# Reading the surface of ribonuclease VapC47

A phenylalanine juts from a helix of our target, ribonuclease VapC47 from Acidimicrobiaceae, and the starting design, an 81-residue minibinder, laid its β-sheet across that ring. All structures and changes in binding here were computed, and none was checked by experiment.

Target sequence: MIYLDTSALVKLVIDEEESVALIDWLGINADALKVTSQLAHVELIRACNRLDDTLTPFARSLLSGIGSIPITSNVLNIASDLKPYELRSLDSIHLASAISIGSSLSYFVAYDLRLCAAAGEAGFSVESPSRVD

Starting design: QDIPAKRLLYRRLGDNSYLEVTVPKDGDSDRWQFVFFVFKFSKGRKPKIFEGTVSVDDDELEKLSSDELLDLALELYKKAQ

Here is the predicted structure of the unmutated complex.
């Protein structure tokens, strides 16, 4: 399975610098199932509504193809204890959701440097596909 | 606690154009409806988006690979052009 953080999901709907590289990387990994947190459903739709609400149906269709990890008491307990405590609460929920799945994840895809570092320390293979420069 | 996993497939078509296929879990057991998009990213502009849908019987969907699903969607896109 591949975990997609909200920063990755935004790049699949809105044209950003890394969008083409991310899509190409996902094309190489097409057979892997994609998962995210229930939190990402809120974050992505709110981001679309702020930037260009004509993209919201496209974003909802994208989310329909992605498995949703519920924000359980176990996820909240993991998130509360995650180091470093400088991680934003929403980022800690993303990482805690990935930890709750465990070794079934092949990749954790994110772009925030602190979240990527924390995911690497938790033992995940972290990907942030970007332009080769 | 099993997490429902769904399919999200991508294929590059060239010229910054991409095919996306979403195969959601079907609540009704006999047919799957999947949605596909052909879209093109352009810097500083809204992407151009074509949307299509296909209904596939459950036993037919089980026989299709990810590449075959992408091929089917691409064929329908090409016929619509």
């Amino acid at each position: 399975m591949i975990y997609l953080d909200t920063s990755a999901l935004v790049k699949l709907v809105i044209d950003e610098e890394e969008s083409v590289a991310l899509i190409d990387w996902l094309g190489i990994n097409a057979d892997a199932l994609k998962v995210t947190s229930q939190l990402a459903h809120v974050e992505l739709i709110r981001a679309c509504n702020r930037l260009d609400d004509t993209l919201t149906p496209f974003a909802r269709s994208l989310l329909s193809g992605i498995g949703s990890i519920p924000i359980t008491s176990n996820v909240l307990n993991i998130a509360s204890d995650l180091k470093p405590y400088e991680l934003r609460s929403l980022d800690s929920i993303h990482l805690a959701s990935a930890i709750s799945i465990g070794s079934s994840l092949s990749y954790f895809v994110a772009y925030d440097l602190r979240l990527c570092a924390a995911a690497g320390e938790a033992g995940f293979s972290v990907e942030s596909p970007s332009r080769v420069d | 606690q099993d997490i429902p996993a769904k399919r999200l497939l991508y294929r590059r078509l060239g010229d910054n154009s991409y095919l996306e296929v979403t195969v959601p879990k079907d609540g009704d057991s006999d047919r799957w409806q999947f949605v596909f998009f052909v879209f093109k990213f352009s810097k500083g502009r809204k992407p151009k988006i074509f949307e299509g849908t296909v209904s596939v019987d459950d036993d037919e969907l089980e026989k299709l690979s990810s590449d075959e699903l992408l091929d089917l969607a691409l064929e329908l896109y090409k016929k619509a052009q």

That ring was target Phe58. Each design below was made by editing the working design, the best binder up to that point, and was compared with it.

## 1. p.Lys6Tyr

With p.Lys6Tyr, predicted affinity held steady. The binder's loop lysine had hydrogen-bonded to the backbone of target Ser64. Tyrosine gave up that bond but lay along target Gly65, Ile66 and Gly67, perhaps an even trade. The starting design stayed.

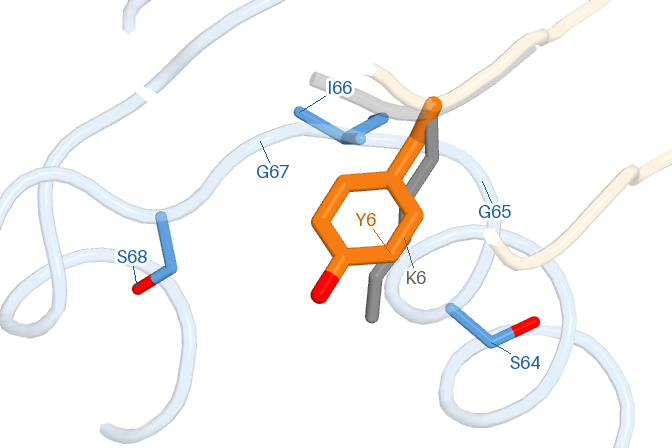
The edit p.Lys6Tyr beside target Ser64 to Ser68, with the old side chain gray, the new one orange and target residues blue. The close-ups each come from a single predicted structure, whose polar contacts are dashed; the description keeps to bonds found in a majority of the models.

## 2. p.Lys46Ala and p.Glu51Ala

These edits left the score about level and were not kept. Binder loop residue 46 lost its salt bridge to target Asp52, while position 51 had no lasting contact either way. The bridge appeared dispensable, as solvent-exposed ones often are.

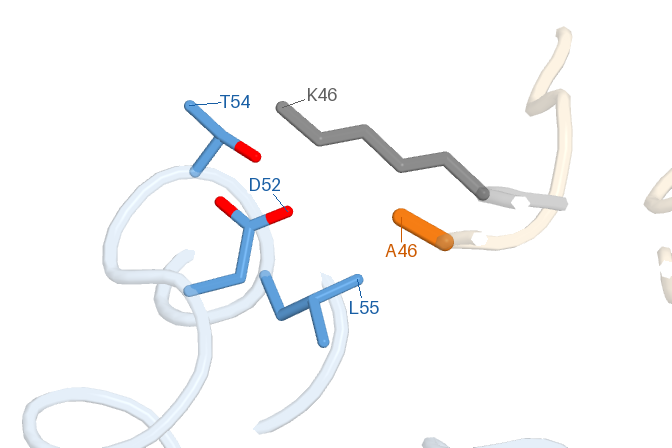
The edit p.Lys46Ala with target Asp52, Thr54 and Leu55.

## 3. p.Leu8Met

Predicted affinity fell sharply with p.Leu8Met, and we dropped it. In the binder's first strand, leucine had nestled against target Leu62 and Ile66, its backbone hydrogen-bonded to target Lys34. The methionine design could not be placed reliably, suggesting that shape mattered here as well as hydrophobicity.

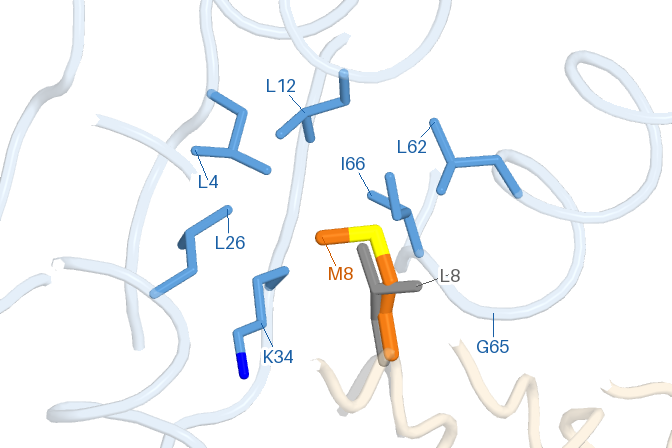
The edit p.Leu8Met near target Lys34, Leu62 and Ile66.

## 4. p.Glu20Leu and p.Ile49Val

This design was inferior by the score and was set aside. Both original residues, on the binder's second and fourth strands, had rested on target Phe58. Leucine only grazed the ring and the shorter valine lost it, though neither edit could be blamed alone.

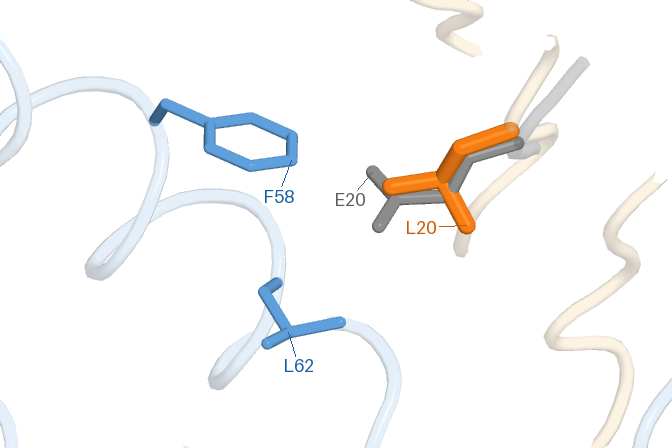
The edit p.Glu20Leu with target Phe58 and Leu62.

## 5. p.Ile49Lys

The edit p.Ile49Lys made little difference to predicted affinity and was not retained. Lysine scarcely reached target Phe58, while binder Lys6 gained a backbone hydrogen bond with target Lys34. Either the isoleucine contributed little or gains elsewhere offset its loss.

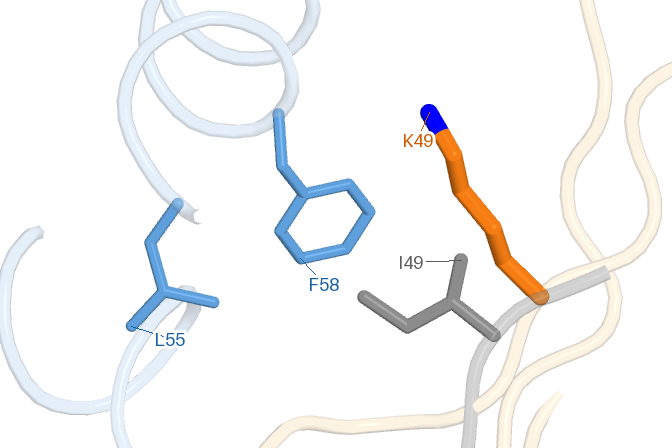
The edit p.Ile49Lys with target Leu55 and Phe58.

## 6. p.Tyr10Val

We discarded p.Tyr10Val, which was expected to reduce affinity. From the binder's first strand, tyrosine had spanned target Leu12, Ile23 and Leu26; valine reached only Leu26. Binder Phe39 and Phe41 also left target Ile23, so the large ring may have helped seat its neighbours.

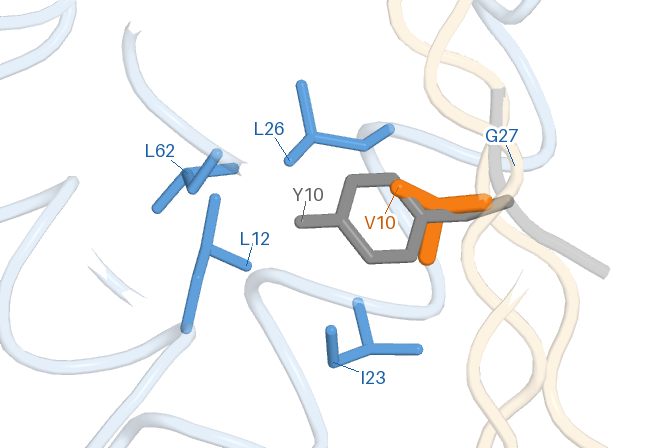
The edit p.Tyr10Val among target Leu12, Ile23 and Leu26.

## 7. p.Ala5Asp

The score barely moved with p.Ala5Asp, so alanine stayed. It had touched target Leu33 from a binder loop, whereas aspartate found no stable partner. That small contact seemed to count for little.

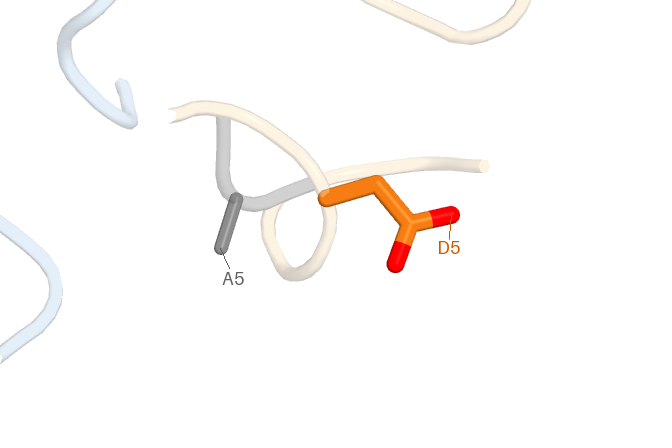
The edit p.Ala5Asp, with the old binder laid onto the new pose and no target residue near enough to draw.

## 8. p.Leu8Val and p.Phe39Tyr

Together these edits were expected to reduce affinity greatly, and neither was kept. Binder Leu8 had fitted against target Leu62 and Ile66, and third-strand Phe39 had bridged target Ile23 and Phe58. A shortened side chain or a hydroxyl among hydrophobic groups could each be costly, but no dependable pose emerged to tell us.

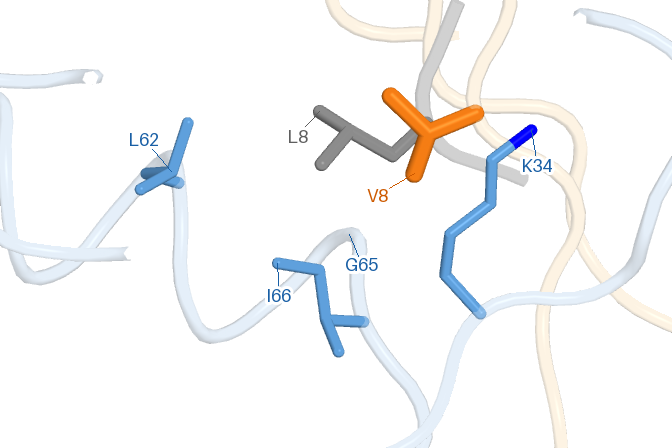
The edit p.Leu8Val with target Lys34, Leu62, Gly65 and Ile66.

## 9. p.Ile3Gln and p.Glu20Leu

Predicted affinity fell with this pair, which went no further. The binder's loop isoleucine had only brushed the target, and glutamine made no regular contact. Leu20 still met target Phe58, although binder Thr22 left target Gly65. The contacts offered no clear explanation.

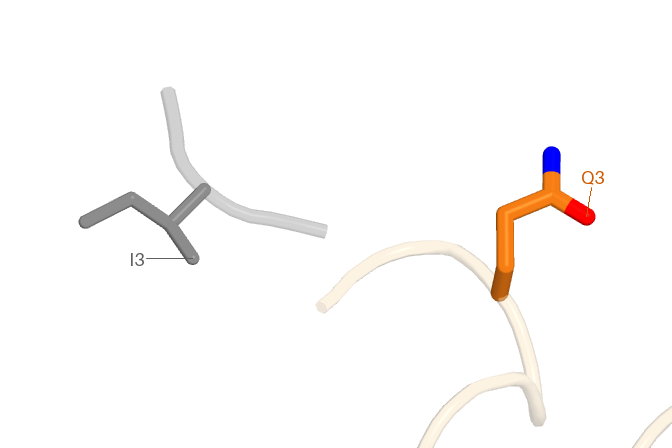
The edit p.Ile3Gln, with the old binder laid onto the new pose and no target residue within drawing range.

## 10. p.Asn16Arg

Predicted affinity rose with p.Asn16Arg, and this became the working design. The binder's loop asparagine had lacked a partner. Arginine formed a salt bridge with target Asp15 and leaned on target Val20, while binder Tyr18 gained a hydrogen bond to target Asp24. These gains apparently outweighed the nearby positive charge of target Arg131.

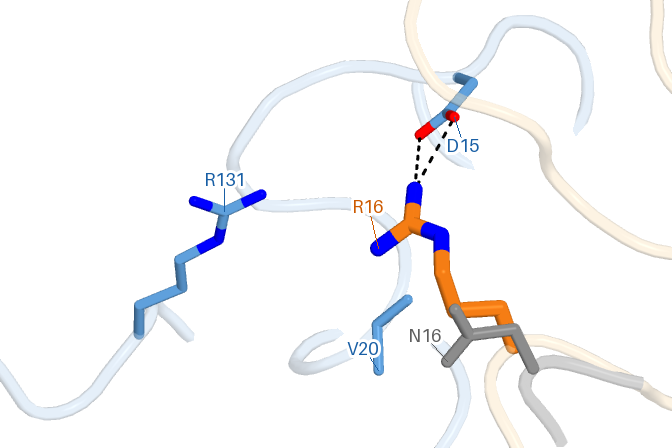
The edit p.Asn16Arg with target Asp15, Val20 and Arg131.

## 11. p.Tyr10Ser

The p.Tyr10Ser design was far inferior by the score and was dropped. Small, polar serine hardly touched the hydrophobic patch that tyrosine had covered at target Leu12, Ile23 and Leu26. Binder Tyr18 also lost its bond to target Asp24. As with valine, missing bulk was a likely cause.

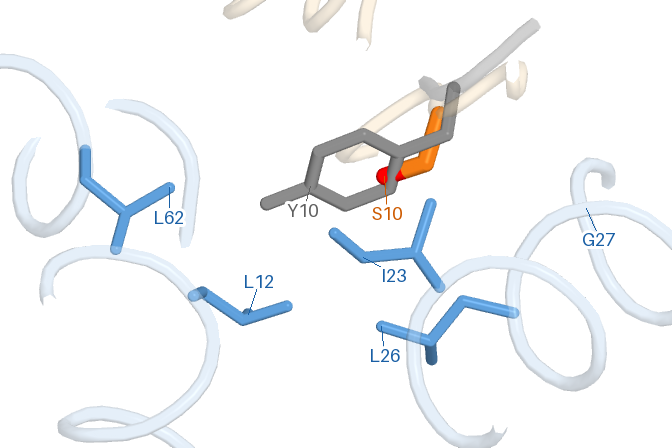
The edit p.Tyr10Ser facing target Leu12, Ile23, Leu26 and Gly27.

## 12. p.Ala5Phe and p.Tyr10Leu

Predicted affinity fell steeply, and we kept neither edit. Binder Phe5 lost alanine's contact with target Leu33. Binder Leu10 held target Leu12 and Leu26 but missed Ile23. This fitted a need for the aromatic ring's reach, although the pairing left the cause uncertain.

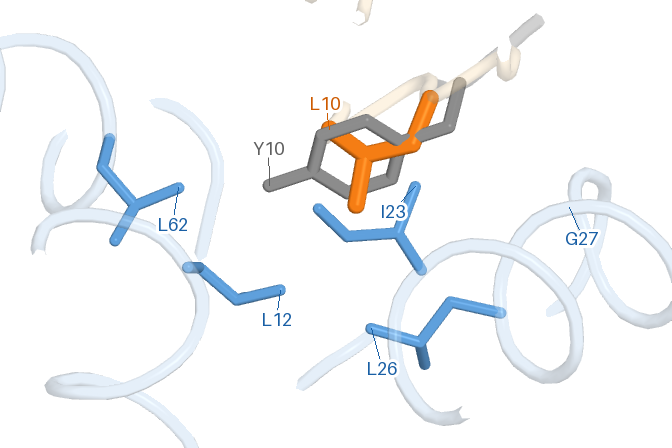
The edit p.Tyr10Leu with target Leu12, Ile23 and Leu26.

## 13. p.Arg12Met and p.Ile49Phe

This combination was expected to reduce affinity and was not adopted. Neutral methionine in the binder's first strand gave up arginine's salt bridge to target Asp24, and binder Phe49 failed to hold target Phe58. Since position 49 had tolerated lysine, the lost bridge was the likelier culprit.

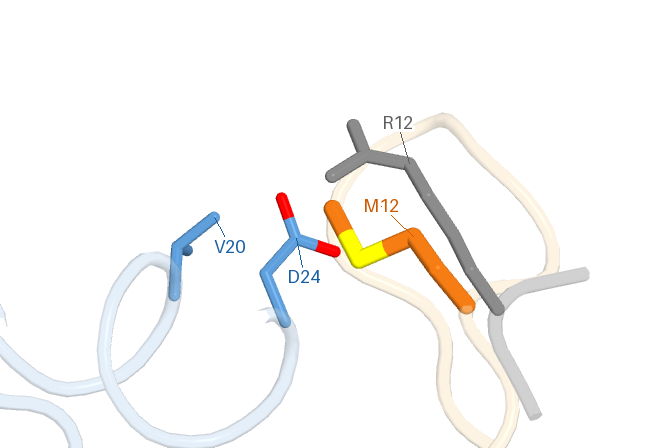
The edit p.Arg12Met with target Val20 and Asp24.

## 14. p.Lys6Asn and p.Tyr18Trp

These edits were expected to enhance affinity, and both entered the working design. Binder Asn6 withdrew from target Gly65 and Ile66. On the second strand, tryptophan lost tyrosine's bond to target Asp24 but spread across target Asp15, Ser19, Val20 and Ile23. Its broader face plausibly helped, though the edits were not separated.

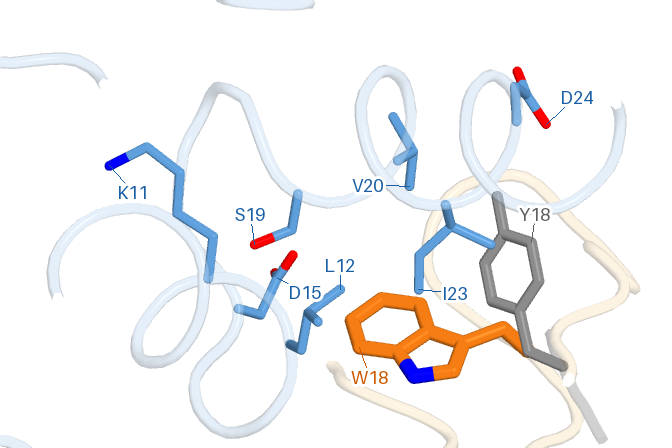
The edit p.Tyr18Trp near target Asp15, Ser19, Val20, Ile23 and Asp24.

## 15. p.Trp18Ile

With p.Trp18Ile, predicted affinity fell, so tryptophan remained. Isoleucine kept only target Ile23 from the ring's footprint, and the binder shifted. That supported the value of a broad aromatic surface against this target helix.

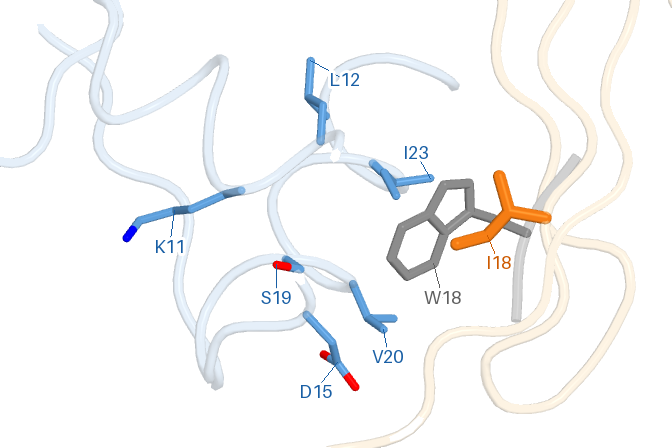
The edit p.Trp18Ile with target Asp15, Ser19, Val20 and Ile23.

## 16. p.Leu8Tyr and p.Glu20Gln

This design scored as greatly inferior and was abandoned. Binder Leu8 had been lodged against target Lys34, Leu62 and Ile66, whereas binder Glu20 had merely skimmed target Leu12 and Leu62. The new pose was unreliable, as with the other Leu8 replacements, which cast suspicion on the bulky tyrosine.

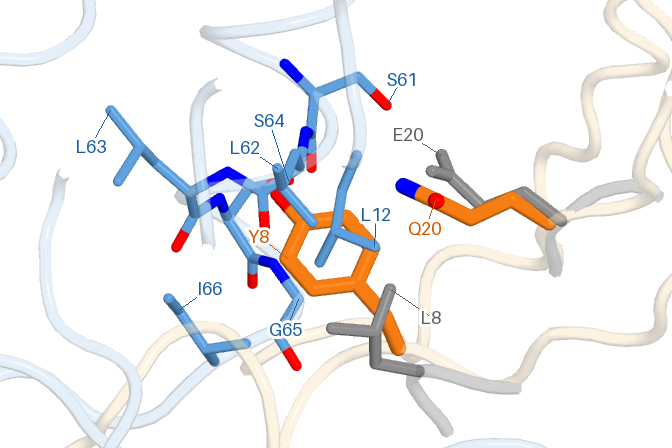
The edits p.Leu8Tyr and p.Glu20Gln, laid onto the earlier design's pose, near target Leu12 and Ser61 to Ile66.

## 17. p.Phe41Ile

A large fall in predicted affinity followed p.Phe41Ile, which we left behind. In this binder loop, isoleucine kept phenylalanine's contact with target Asp15 and added target Val20. However, the pose moved, and binder Arg16 lost its salt bridge to target Asp15. The flat ring may have held this end of the interface in register.

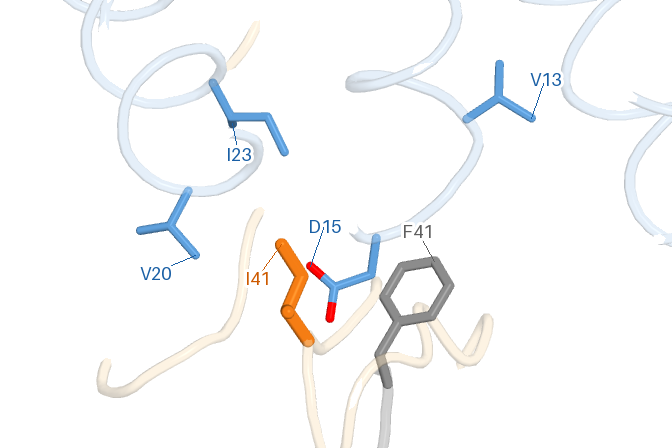
The edit p.Phe41Ile with target Val13, Asp15, Val20 and Ile23.

## 18. p.Glu20Met and p.Pro24His

Superior by the score, this pair gave us a new working design. On the binder's second strand, methionine settled against target Phe58 and Leu62, where glutamate had made only glancing contact. Histidine reached target Ser64, which proline had not. The pose shifted, and binder Leu8 gained a backbone hydrogen bond with target Gly65. Flexible hydrophobic packing and removing a proline from a strand could both have contributed.

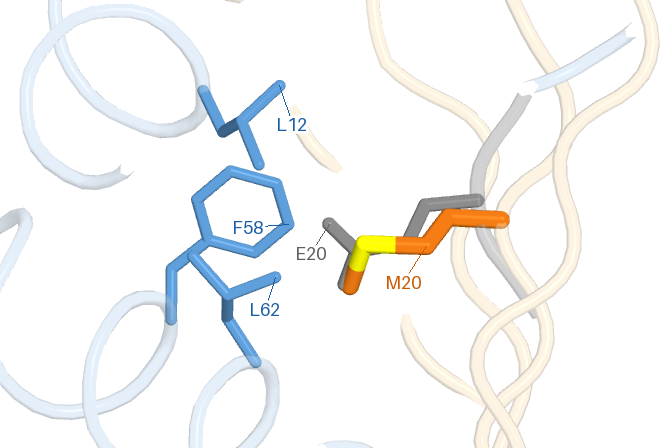
The edit p.Glu20Met with target Leu12, Phe58 and Leu62.

## 19. p.Thr22Ala and p.Phe37Tyr

Predicted affinity was essentially unchanged, and the working design stood. Alanine loosened the second strand's contact with target Gly65. On the third strand, tyrosine preserved the packing against target Phe58 and Ser61 and added a hydrogen bond to that serine. The effects may have cancelled, or both may have been small.

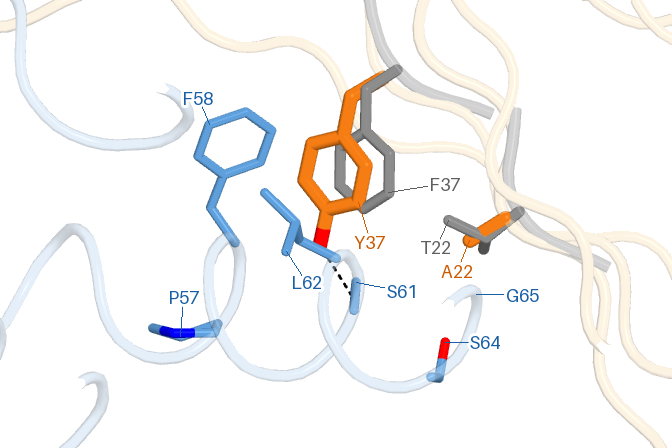
The edits p.Phe37Tyr and p.Thr22Ala near target Phe58, Ser61, Ser64 and Gly65.

## What the target asked of a binder

The best was design 18, carrying p.Lys6Asn, p.Asn16Arg, p.Tyr18Trp, p.Glu20Met and p.Pro24His. It was far superior to the start by the score, with a confidently modelled interface.

Final design: QDIPANRLLYRRLGDRSWLMVTVHKDGDSDRWQFVFFVFKFSKGRKPKIFEGTVSVDDDELEKLSSDELLDLALELYKKAQ

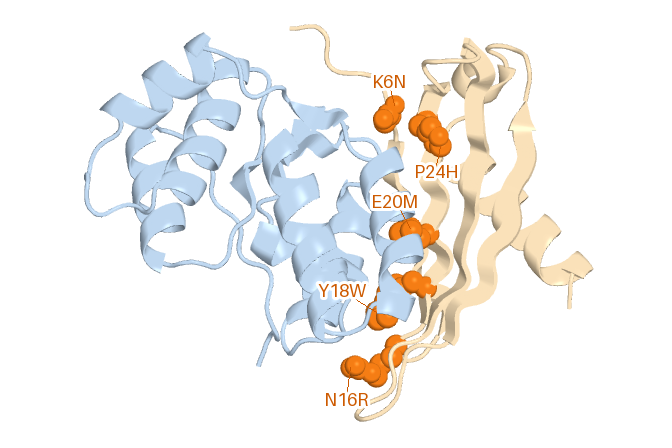
The final complex, with the target pale blue, the binder pale orange and side chains that differ from the start as orange spheres.

The predictions favored a hydrophobic sheet with charges at its edge. Binder position 8 called for leucine, fitted against target Leu62 and Ile66, with backbone bonds to target Lys34 and Gly65. Binder Tyr10, Trp18 and Phe41 supplied aromatic cover around target Ile23. Arginine at binder position 16 suited target Asp15, and arginine at 12 probably suited target Asp24. Around target Phe58, the best design placed Met20, Phe37 and Phe39, although their separate contributions remained unresolved.

Binder positions 5, 6, 46 and 49 tolerated some substitutions. What the predictions warned against was replacing Leu8, even with another hydrophobic residue, or trading the rings at binder positions 10, 18 and 41 for smaller side chains.